Variants of a nanobody against an actinomycete membrane protein

The target is an Actinomycetes membrane protein implicated in regulation of membrane protease activity.

Target sequence, possibly a single domain: MDPEVVGKLGTVVTRIRGGERPGEVVVLVRGTKETFIAYSDDPIDLDETVLVFSSRGNRAVDVTPAPWAVV

Starting nanobody, numbered sequentially like the target: EVQLVESGGGLVQPGGSLRLSCAASGFRLSDVFMSWVRQAPGKGLEWVAVIHPKVDYTDYVDSVKGRFTISRDNAKKSLYLQMNSLRAEDTAVYYCARVKPSTSRELLDGIDVRGQGTLVTVSS

The two are predicted to dock like this:
Amino acid sequence: MDPEVVGKLGTVVTRIRGGERPGEVVVLVRGTKETFIAYSDDPIDLDETVLVFSSRGNRAVDVTPAPWAVV
Amino acid sequence: EVQLVESGGGLVQPGGSLRLSCAASGFRLSDVFMSWVRQAPGKGLEWVAVIHPKVDYTDYVDSVKGRFTISRDNAKKSLYLQMNSLRAEDTAVYYCARVKPSTSRELLDGIDVRGQGTLVTVSS
């Protein structure tokens, strides 16, 4: 579990295909950019802004699109 | 059935404060982004504030940052907008809106439900 990443914005750097097929997001956390395995029910394309709403542990997170947000 | 009902609008002097409320029914507030949007006389719709259903995430249009605060009470199925230091340009009809997850870059494109609105008038 990584509570510091929950509530942070990130940018998709490997396309999230949806369901059990994750991609990757980069999140500014702990003062640095860190890469996480990112899950979403629906697909999310490269370069989209997302919000991390849950941590699965093992550097995996659940995300949702936040297209209005600027990272 | 899905309903959003806004209340708390009224006439207020510049520099004053007002608190808007939104009662939600027919869906789980805890599953969706919620937003306050507004429409000034003769203008288009503008998003004002957005809140995530579960995590501590909010955002605001620059013109209201530091003056407005969005909040929610999931148990009461209610959304709030605390508006402080009101200005004449804040005069508008304010709508509570549900925002579905979307890859569109525009927040307003994700709105699938909104209420009838509540009028806020800031007299100069």
């Amino acid at each position: 579990m990584d509570p510091e990443v929950v509530g942070k914005l990130g940018t998709v750097v490997t396309r999230i295909r949806g369901g059990e097929r994750p991609g990757e997001v980069v999140v500014l956390v702990r003062g640095t950019k860190e890469t996480f395995i990112a899950y979403s029910d629906d697909p999310i394309d490269l370069d989209e802004t997302v919000l991390v709403f849950s941590s699965r542990g093992n550097r995996a997170v659940d995300v949702t699109p936040a297209p209005w947000a600027v990272v | 059935e899905v309903q959003l009902v806004e209340s708390g609008g009224g006439l207020v002097q510049p520099g004053g404060s007002l608190r808007l409320s939104c009662a939600a029914s027919g869906f789980r507030l805890s599953d969706v982004f919620m937003s306050w949007v507004r429409q000034a006389p003769g203008k288009g719709l503008e998003w004002v504030a957005v809140i995530h259903p579960k995590v501590d995430y909010t955002d605001y249009v620059d013109s209201v940052k530091g003056r407005f605060t969005i909040s929610r009470d999931n148990a009461k199925k209610s959304l709030y907008l605390q508006m402080n230091s009101l200005r004449a340009e804040d005069t508008a009809v304010y709508y509570c809106a549900r925002v579905k997850p979307s890859t569109s870059r525009e927040l307003l494109d994700g709105i699938d439900v909104r209420g009838q609105g509540t009028l806020v008038t800031v007299s100069s």

All structures and effects on binding described here are computational predictions, not measurements.

The starting nanobody is the first template, the design against which a variant is ranked. The first variant changes its serine 102 to tyrosine and leucine 107 to valine, both in the CDR3 loop. Ser102 grazes target Pro65 and Pro67, while Leu107 rests on target Trp68. The pair seems to hurt predicted binding. The variant cannot be placed reliably on the target, neither swap can be singled out, and the template stays.

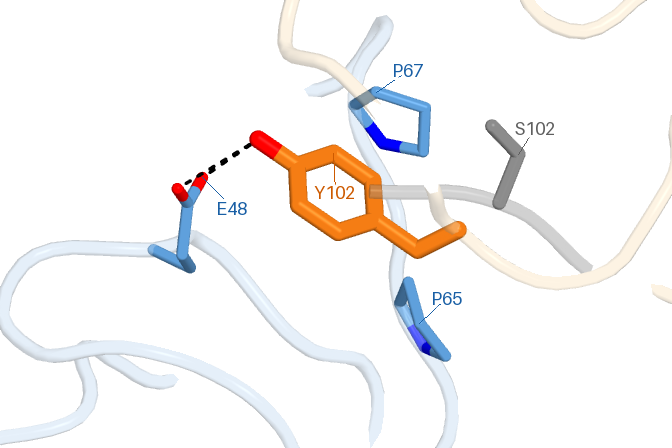
Serine 102 (gray) to tyrosine (orange), with target Glu48, Pro65 and Pro67 in blue. Here and below, any dashes link polar atoms that lie close in one sampled model; the description keeps to bonds found in a majority of the models.

Next come threonine 103 to alanine and serine 104 to glycine, also in CDR3. Thr103 brushes target Pro43, Glu48 and Pro67, and Ser104 just reaches that same Pro67. Their predicted effect is to strengthen binding, and this variant becomes the template. Ala103 lies against target Glu48 and Pro65, and the Gly104 backbone hydrogen bonds to the glutamate. Binder Asp59 and Pro101 also gain contact with target Trp68. Smaller side chains probably let the loop settle closer, though the credit cannot be divided.

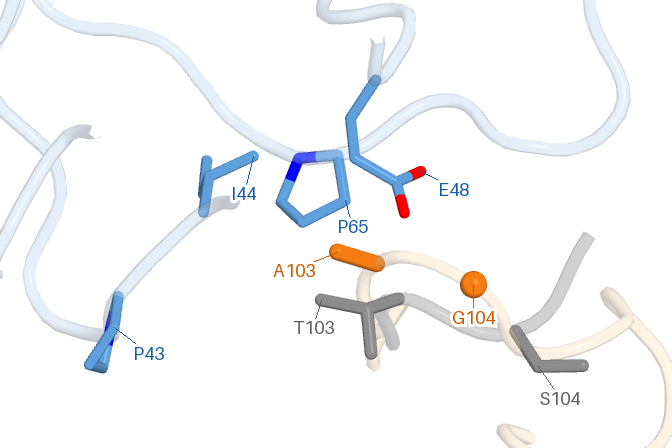
Threonine 103 to alanine and serine 104 to glycine, with target Pro43, Ile44, Glu48 and Pro65.

In CDR2, Tyr57 touches target Leu9, Leu51 and Trp68 and hydrogen bonds to the tryptophan. Compared with the template, tyrosine 57 to phenylalanine produces looser predicted binding and is dropped. The ring keeps its neighbors but the hydrogen bond disappears, suggesting that the hydroxyl matters.

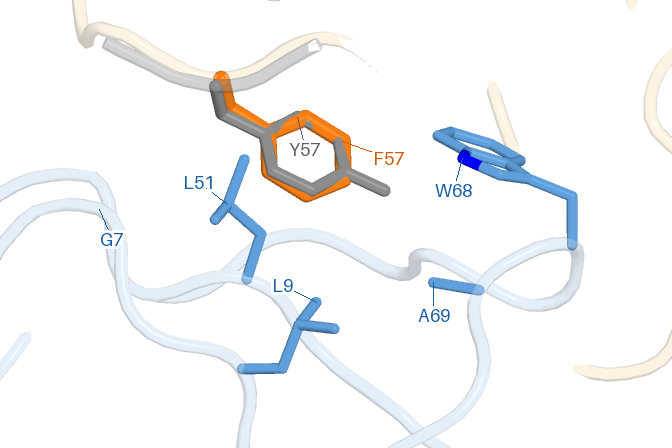
Tyrosine 57 to phenylalanine, with target Leu9, Leu51 and Trp68.

Another variant combines glycine 104 to serine with leucine 107 to valine. Gly104 supplies the backbone bond to target Glu48, and Leu107 meets target Trp68. The change seems to hurt predicted binding badly and is set aside. No dependable complex emerges. Serine may crowd the loop, while the shorter valine may fall short of the tryptophan.

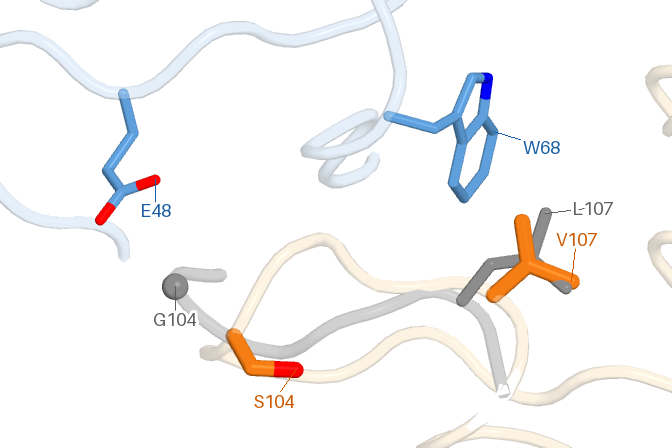
Glycine 104 to serine and leucine 107 to valine, overlaid on the template's pose with target Glu48 and Trp68.

Proline 101 to threonine is then paired with leucine 107 to tyrosine. Both original CDR3 residues contact target Trp68, and the proline also meets target Pro65. The computed effect is to weaken binding greatly, so the template stands. The variant's position is uncertain. Losing proline's rigid ring could loosen the loop, and tyrosine could fit poorly where leucine sat.

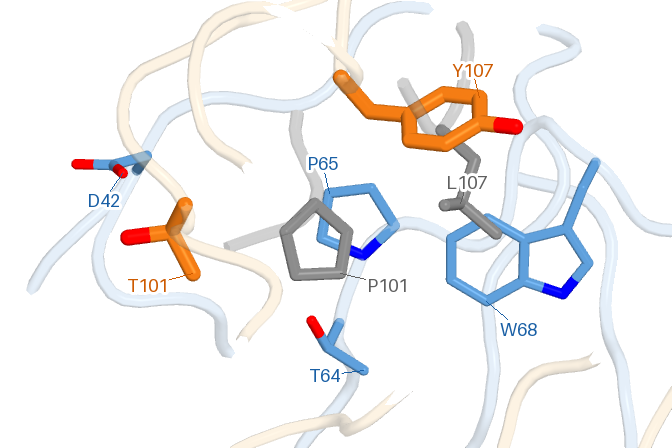
Proline 101 to threonine and leucine 107 to tyrosine, overlaid on the template's pose with target Pro65 and Trp68.

Val55 in CDR2 sits on a nonpolar patch formed by target Val6, Gly7 and Phe53. Against the template, valine 55 to tyrosine gives far looser modelled binding and is discarded. There is no trustworthy pose to inspect, but a long ring with a polar tip may be too bulky here.

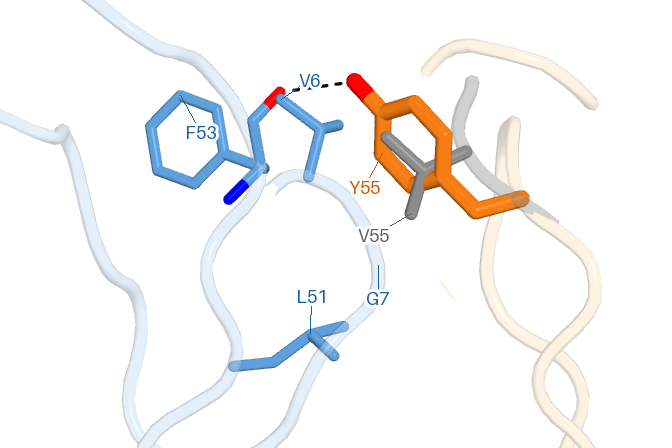
Valine 55 to tyrosine, with target Val6, Gly7, Leu51 and Phe53.

The following variant takes histidine 52 to isoleucine and glycine 104 to histidine. His52, in CDR2, lies against target Leu51 and Phe53, while Gly104 bonds to target Glu48. These swaps appear very damaging to predicted binding, and neither is kept. The binding geometry is unresolved. Losing a flat ring at 52 or adding bulk at 104 could each be responsible.

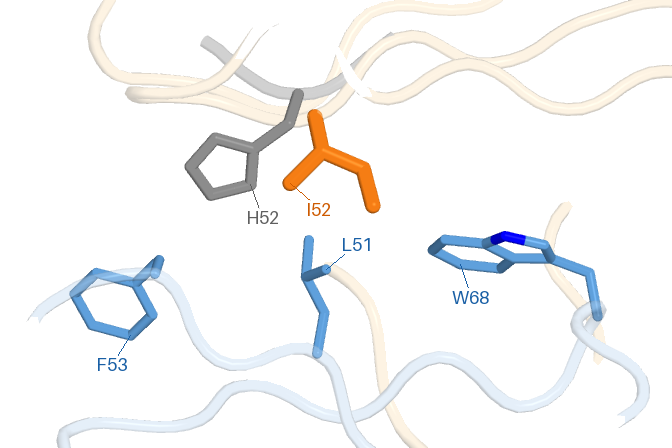
Histidine 52 to isoleucine, overlaid on the template's pose with target Leu51, Phe53 and Trp68.

Histidine 52 to valine alters the residue facing target Leu51 and Phe53 on its own. Its expected effect is to weaken binding sharply, and histidine stays. No reliable pose is found. Although these neighbors are hydrophobic, a small branched side chain apparently cannot replace histidine's shape or polarity.

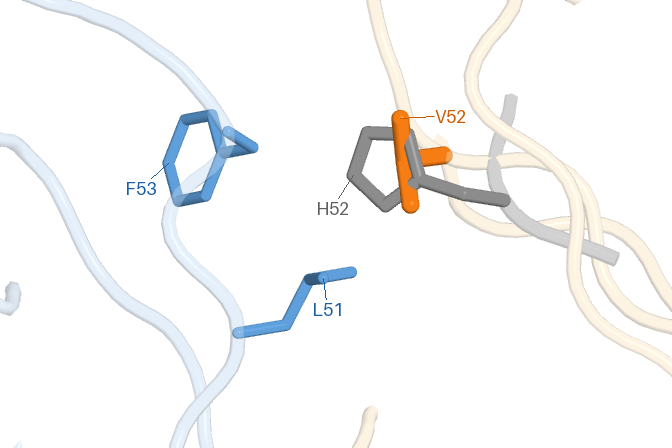
Histidine 52 to valine, with target Leu51 and Phe53.

Proline 101 to phenylalanine replaces the compact ring beside target Pro65 and Trp68. Relative to the template, it produces much looser predicted binding and is rejected. The new contacts cannot be assigned. Phenylalanine is also nonpolar, so proline's small size or its restraint on the backbone is probably what counts.

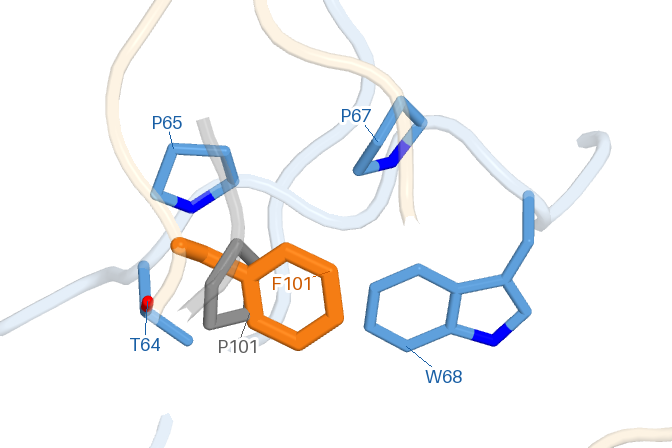
Proline 101 to phenylalanine, with target Thr64, Pro65, Pro67 and Trp68.

Leucine 107 to tryptophan enlarges another side chain that touches target Trp68. The swap seems to hurt predicted binding severely, and leucine is retained. The nanobody finds no convincing placement. Tryptophans can stack on each other, but there may be no room for that here.

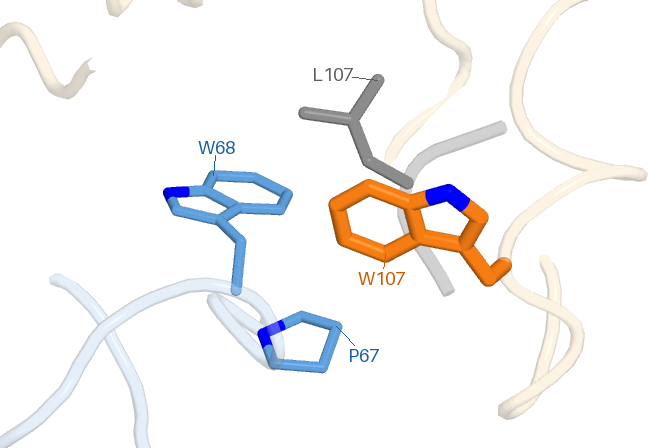
Leucine 107 to tryptophan, overlaid on the template's pose with target Pro67 and Trp68.

Aspartate 59 to lysine, in CDR2, comes with proline 101 to isoleucine. Both old residues border target Trp68, with the proline also on target Pro65. What they do to modelled binding is weaken it greatly, leaving the template unchanged. Without a credible complex, the charge reversal at 59 and the loss of rigidity at 101 both remain possible causes.

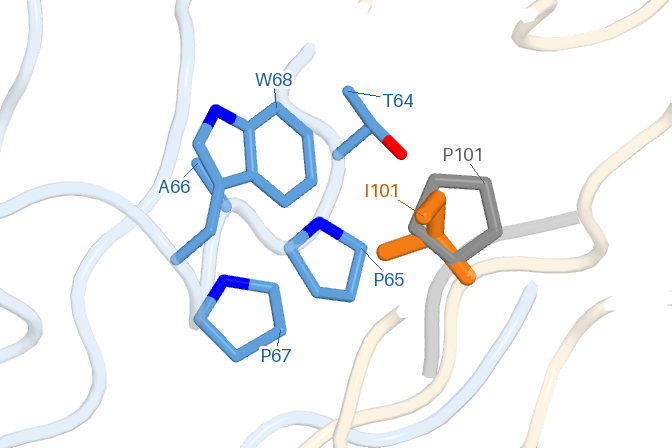
Proline 101 to isoleucine, with target Pro65, Pro67 and Trp68.

Tyrosine 57 to alanine is combined with serine 102 to isoleucine. Tyr57 spans target Leu9, Leu51 and Trp68, whereas Ser102 only skims target Pro65 and Pro67. Compared with the template, the pair gives far looser predicted binding and is dropped. The pose is in doubt, but stripping away the tyrosine's ring and hydrogen bond looks the likelier cause.

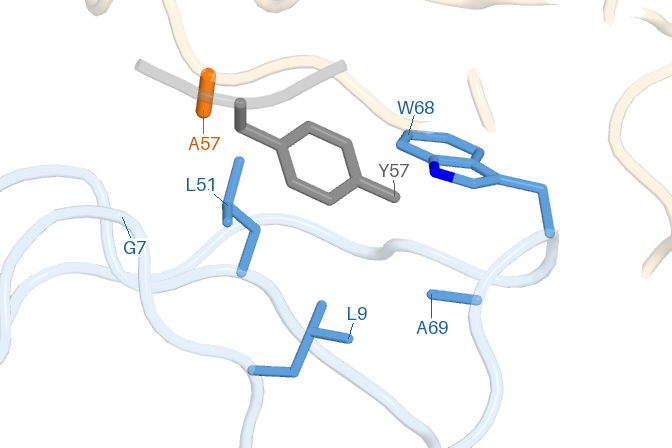
Tyrosine 57 to alanine, with target Leu9, Leu51 and Trp68.

In CDR1, Phe33 contacts target Leu51, Thr64 and Trp68. Changing phenylalanine 33 to tyrosine seems to help predicted binding, and the variant becomes the template. Tyr33 keeps those contacts and adds a hydrogen bond to the backbone of target Pro65, while binder Val55 now reaches target Leu51. The hydroxyl probably helps by finding a polar partner without sacrificing the ring's packing.

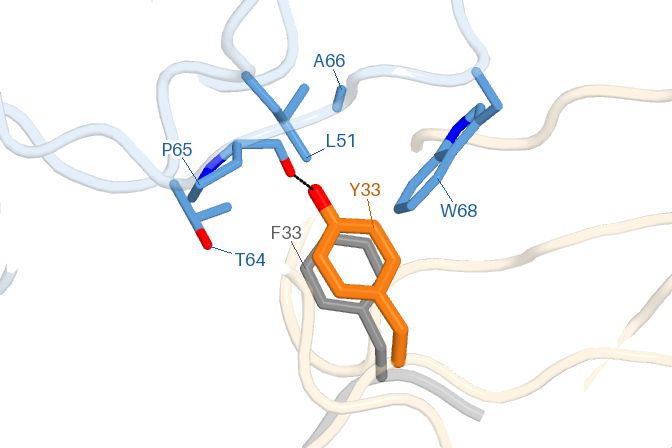
Phenylalanine 33 to tyrosine, with target Leu51, Thr64, Pro65 and Trp68.

In this template, His52 rests on target Leu51. The predicted effect of histidine 52 to tryptophan is to weaken binding greatly, so the swap is not kept. No well-defined complex results. Since smaller valine also fares badly, the position may need a ring of about histidine's size.

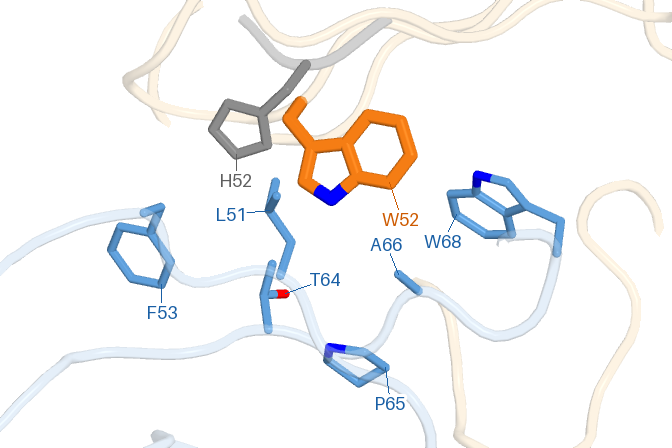
Histidine 52 to tryptophan, with target Leu51, Phe53 and Trp68.

Glycine 104 to lysine and leucine 107 to valine alter the residues that meet target Glu48 and Trp68, respectively. They produce much looser computed binding than the template, which stays. The pose is unreliable, so there is no evidence of a salt bridge between lysine and the glutamate. A side chain at 104 may obstruct the backbone's approach, though valine could also be at fault.

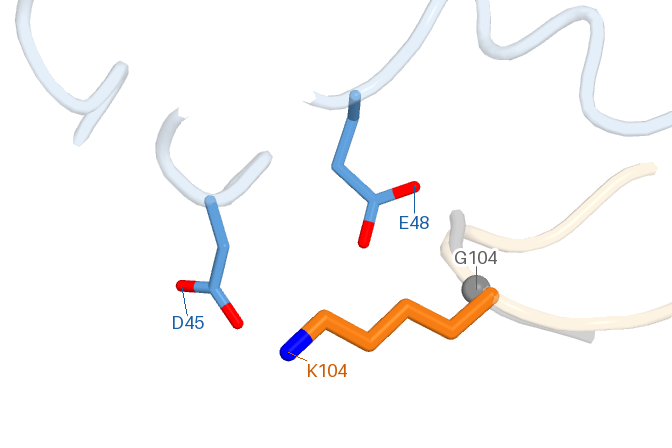
Glycine 104 to lysine, with target Asp45 and Glu48.

The next variant carries valine 55 to isoleucine and serine 102 to isoleucine. Val55 touches target Val6, Gly7, Leu51 and Phe53, and Ser102 lightly brushes target Pro65 and Pro67. The pair seems to help predicted binding greatly, and both swaps enter the template. Ile55 keeps valine's partners except target Gly7, and Ile102 remains peripheral. Binder Tyr57 regains packing against target Trp68. Binder Tyr33 loses contact with target Leu51 and moves its hydrogen bond from target Pro65 to Thr64. Isoleucine may fill the patch at 55 better, but the contacts do not explain so large a gain, and neither swap is tested alone.

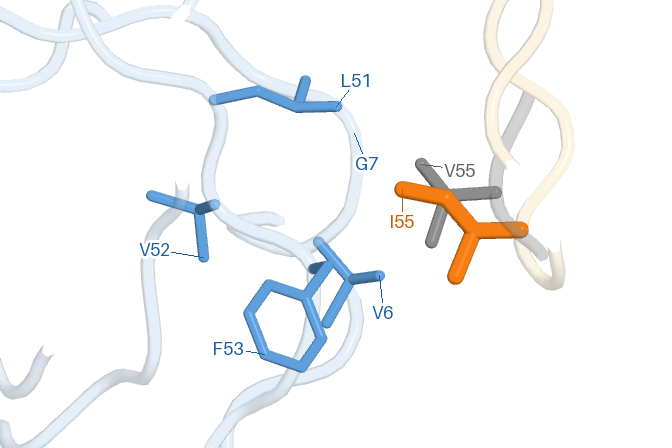
Valine 55 to isoleucine, with target Val6, Gly7, Leu51 and Phe53.

Proline 101 to isoleucine and leucine 107 to isoleucine again change neighbors of target Trp68, of which the proline also touches target Pro65. Their expected effect is to weaken binding sharply, and neither is adopted. Both isoleucines keep the old contacts, and Ile101 adds target Pro67, but binder Ala103 loses its packing on target Glu48. Branching close to the backbone may shift the loop.

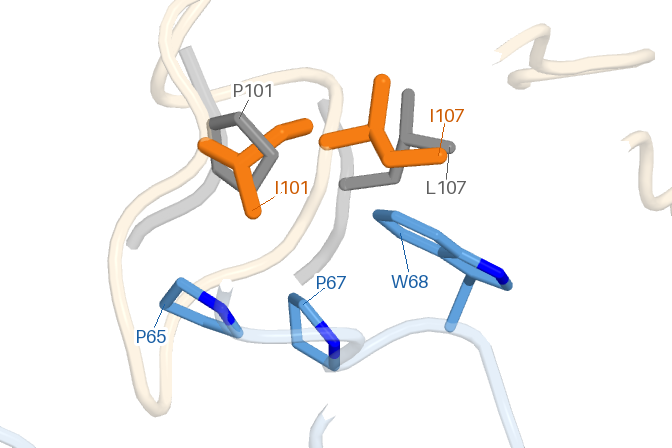
Proline 101 to isoleucine and leucine 107 to isoleucine, with target Pro65, Pro67 and Trp68.

Leucine 107 to phenylalanine replaces the aliphatic side chain against target Trp68 with an aromatic one. Compared with the template, it gives far looser predicted binding and is discarded. Phe107 still meets the tryptophan, and binder Pro101 gains target Pro67, so the contacts leave the loss unexplained. As with tryptophan at 107, a poorer match in shape is plausible.

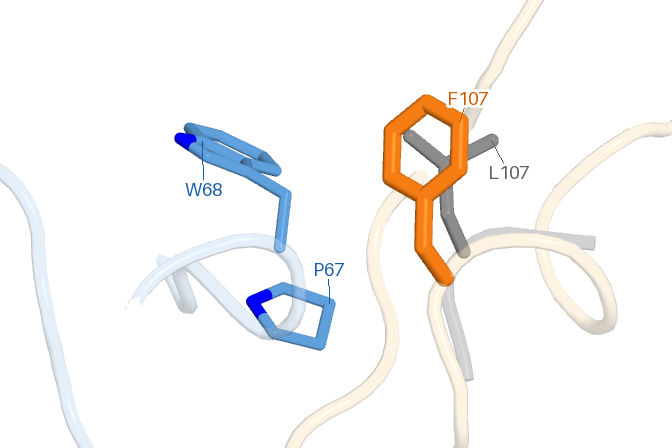
Leucine 107 to phenylalanine, with target Pro67 and Trp68.

Tyrosine 57 to phenylalanine is tried again on the present template, where Tyr57 touches target Leu9, Leu51 and Trp68 and bonds to the tryptophan. The swap seems to hurt predicted binding badly, and tyrosine stays. Phe57 loses both the bond and the packing with target Trp68, and binder Tyr33 loses its packing against target Thr64. A new hydrogen bond from binder Asp59 to the tryptophan apparently cannot compensate. The hydroxyl at 57 may help hold this cluster in place.

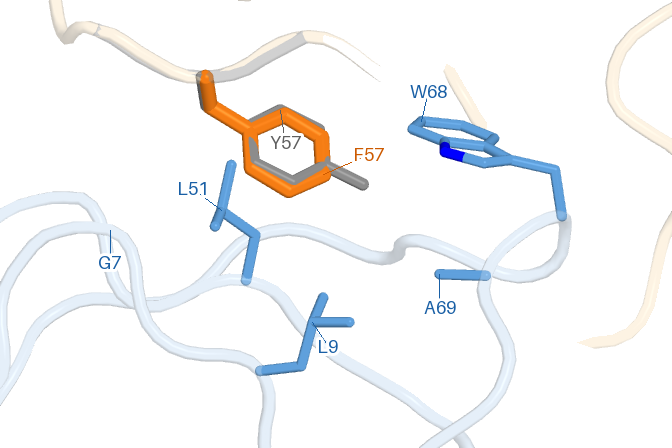
Tyrosine 57 to phenylalanine, with target Gly7, Leu9, Leu51, Trp68 and Ala69.

The best design of the series carries Tyr33, Ile55, Ile102, Ala103 and Gly104. It ranks far above the start in predicted binding, and its interface is modelled with confidence.

Final nanobody: EVQLVESGGGLVQPGGSLRLSCAASGFRLSDVYMSWVRQAPGKGLEWVAVIHPKIDYTDYVDSVKGRFTISRDNAKKSLYLQMNSLRAEDTAVYYCARVKPIAGRELLDGIDVRGQGTLVTVSS

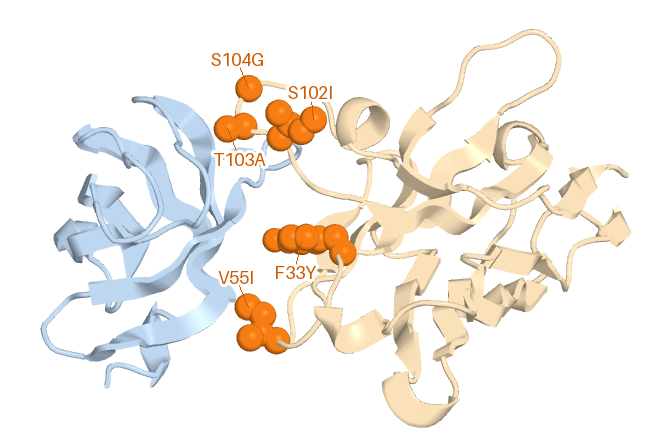
The final complex, with the target pale blue, the binder pale orange and side chains that differ from the start as orange spheres.

The predictions favor a binder that surrounds target Trp68, here with Tyr33, framework Trp47, Val50, Tyr57, Asp59, Pro101 and Leu107. Tyrosine is preferred to phenylalanine at binder positions 33 and 57, probably because it adds hydrogen bonds to ring packing. The target's hydrophobic surface around Val6, Leu51 and Phe53 suits histidine at 52 and a modest aliphatic side chain at 55. Isoleucine at 55 is favored together with isoleucine at 102. Elsewhere in CDR3, the preference is for proline at 101, leucine at 107, and small residues at 103 and 104 that let the backbone approach target Glu48.

The predictions argue against large aromatic rings at binder positions 52, 55, 101 and 107, against valine at 52, and against removing the hydroxyl at 57. Larger residues at 104, valine or isoleucine at 107, and lysine at 59 are also suspect, although they appear only alongside other swaps.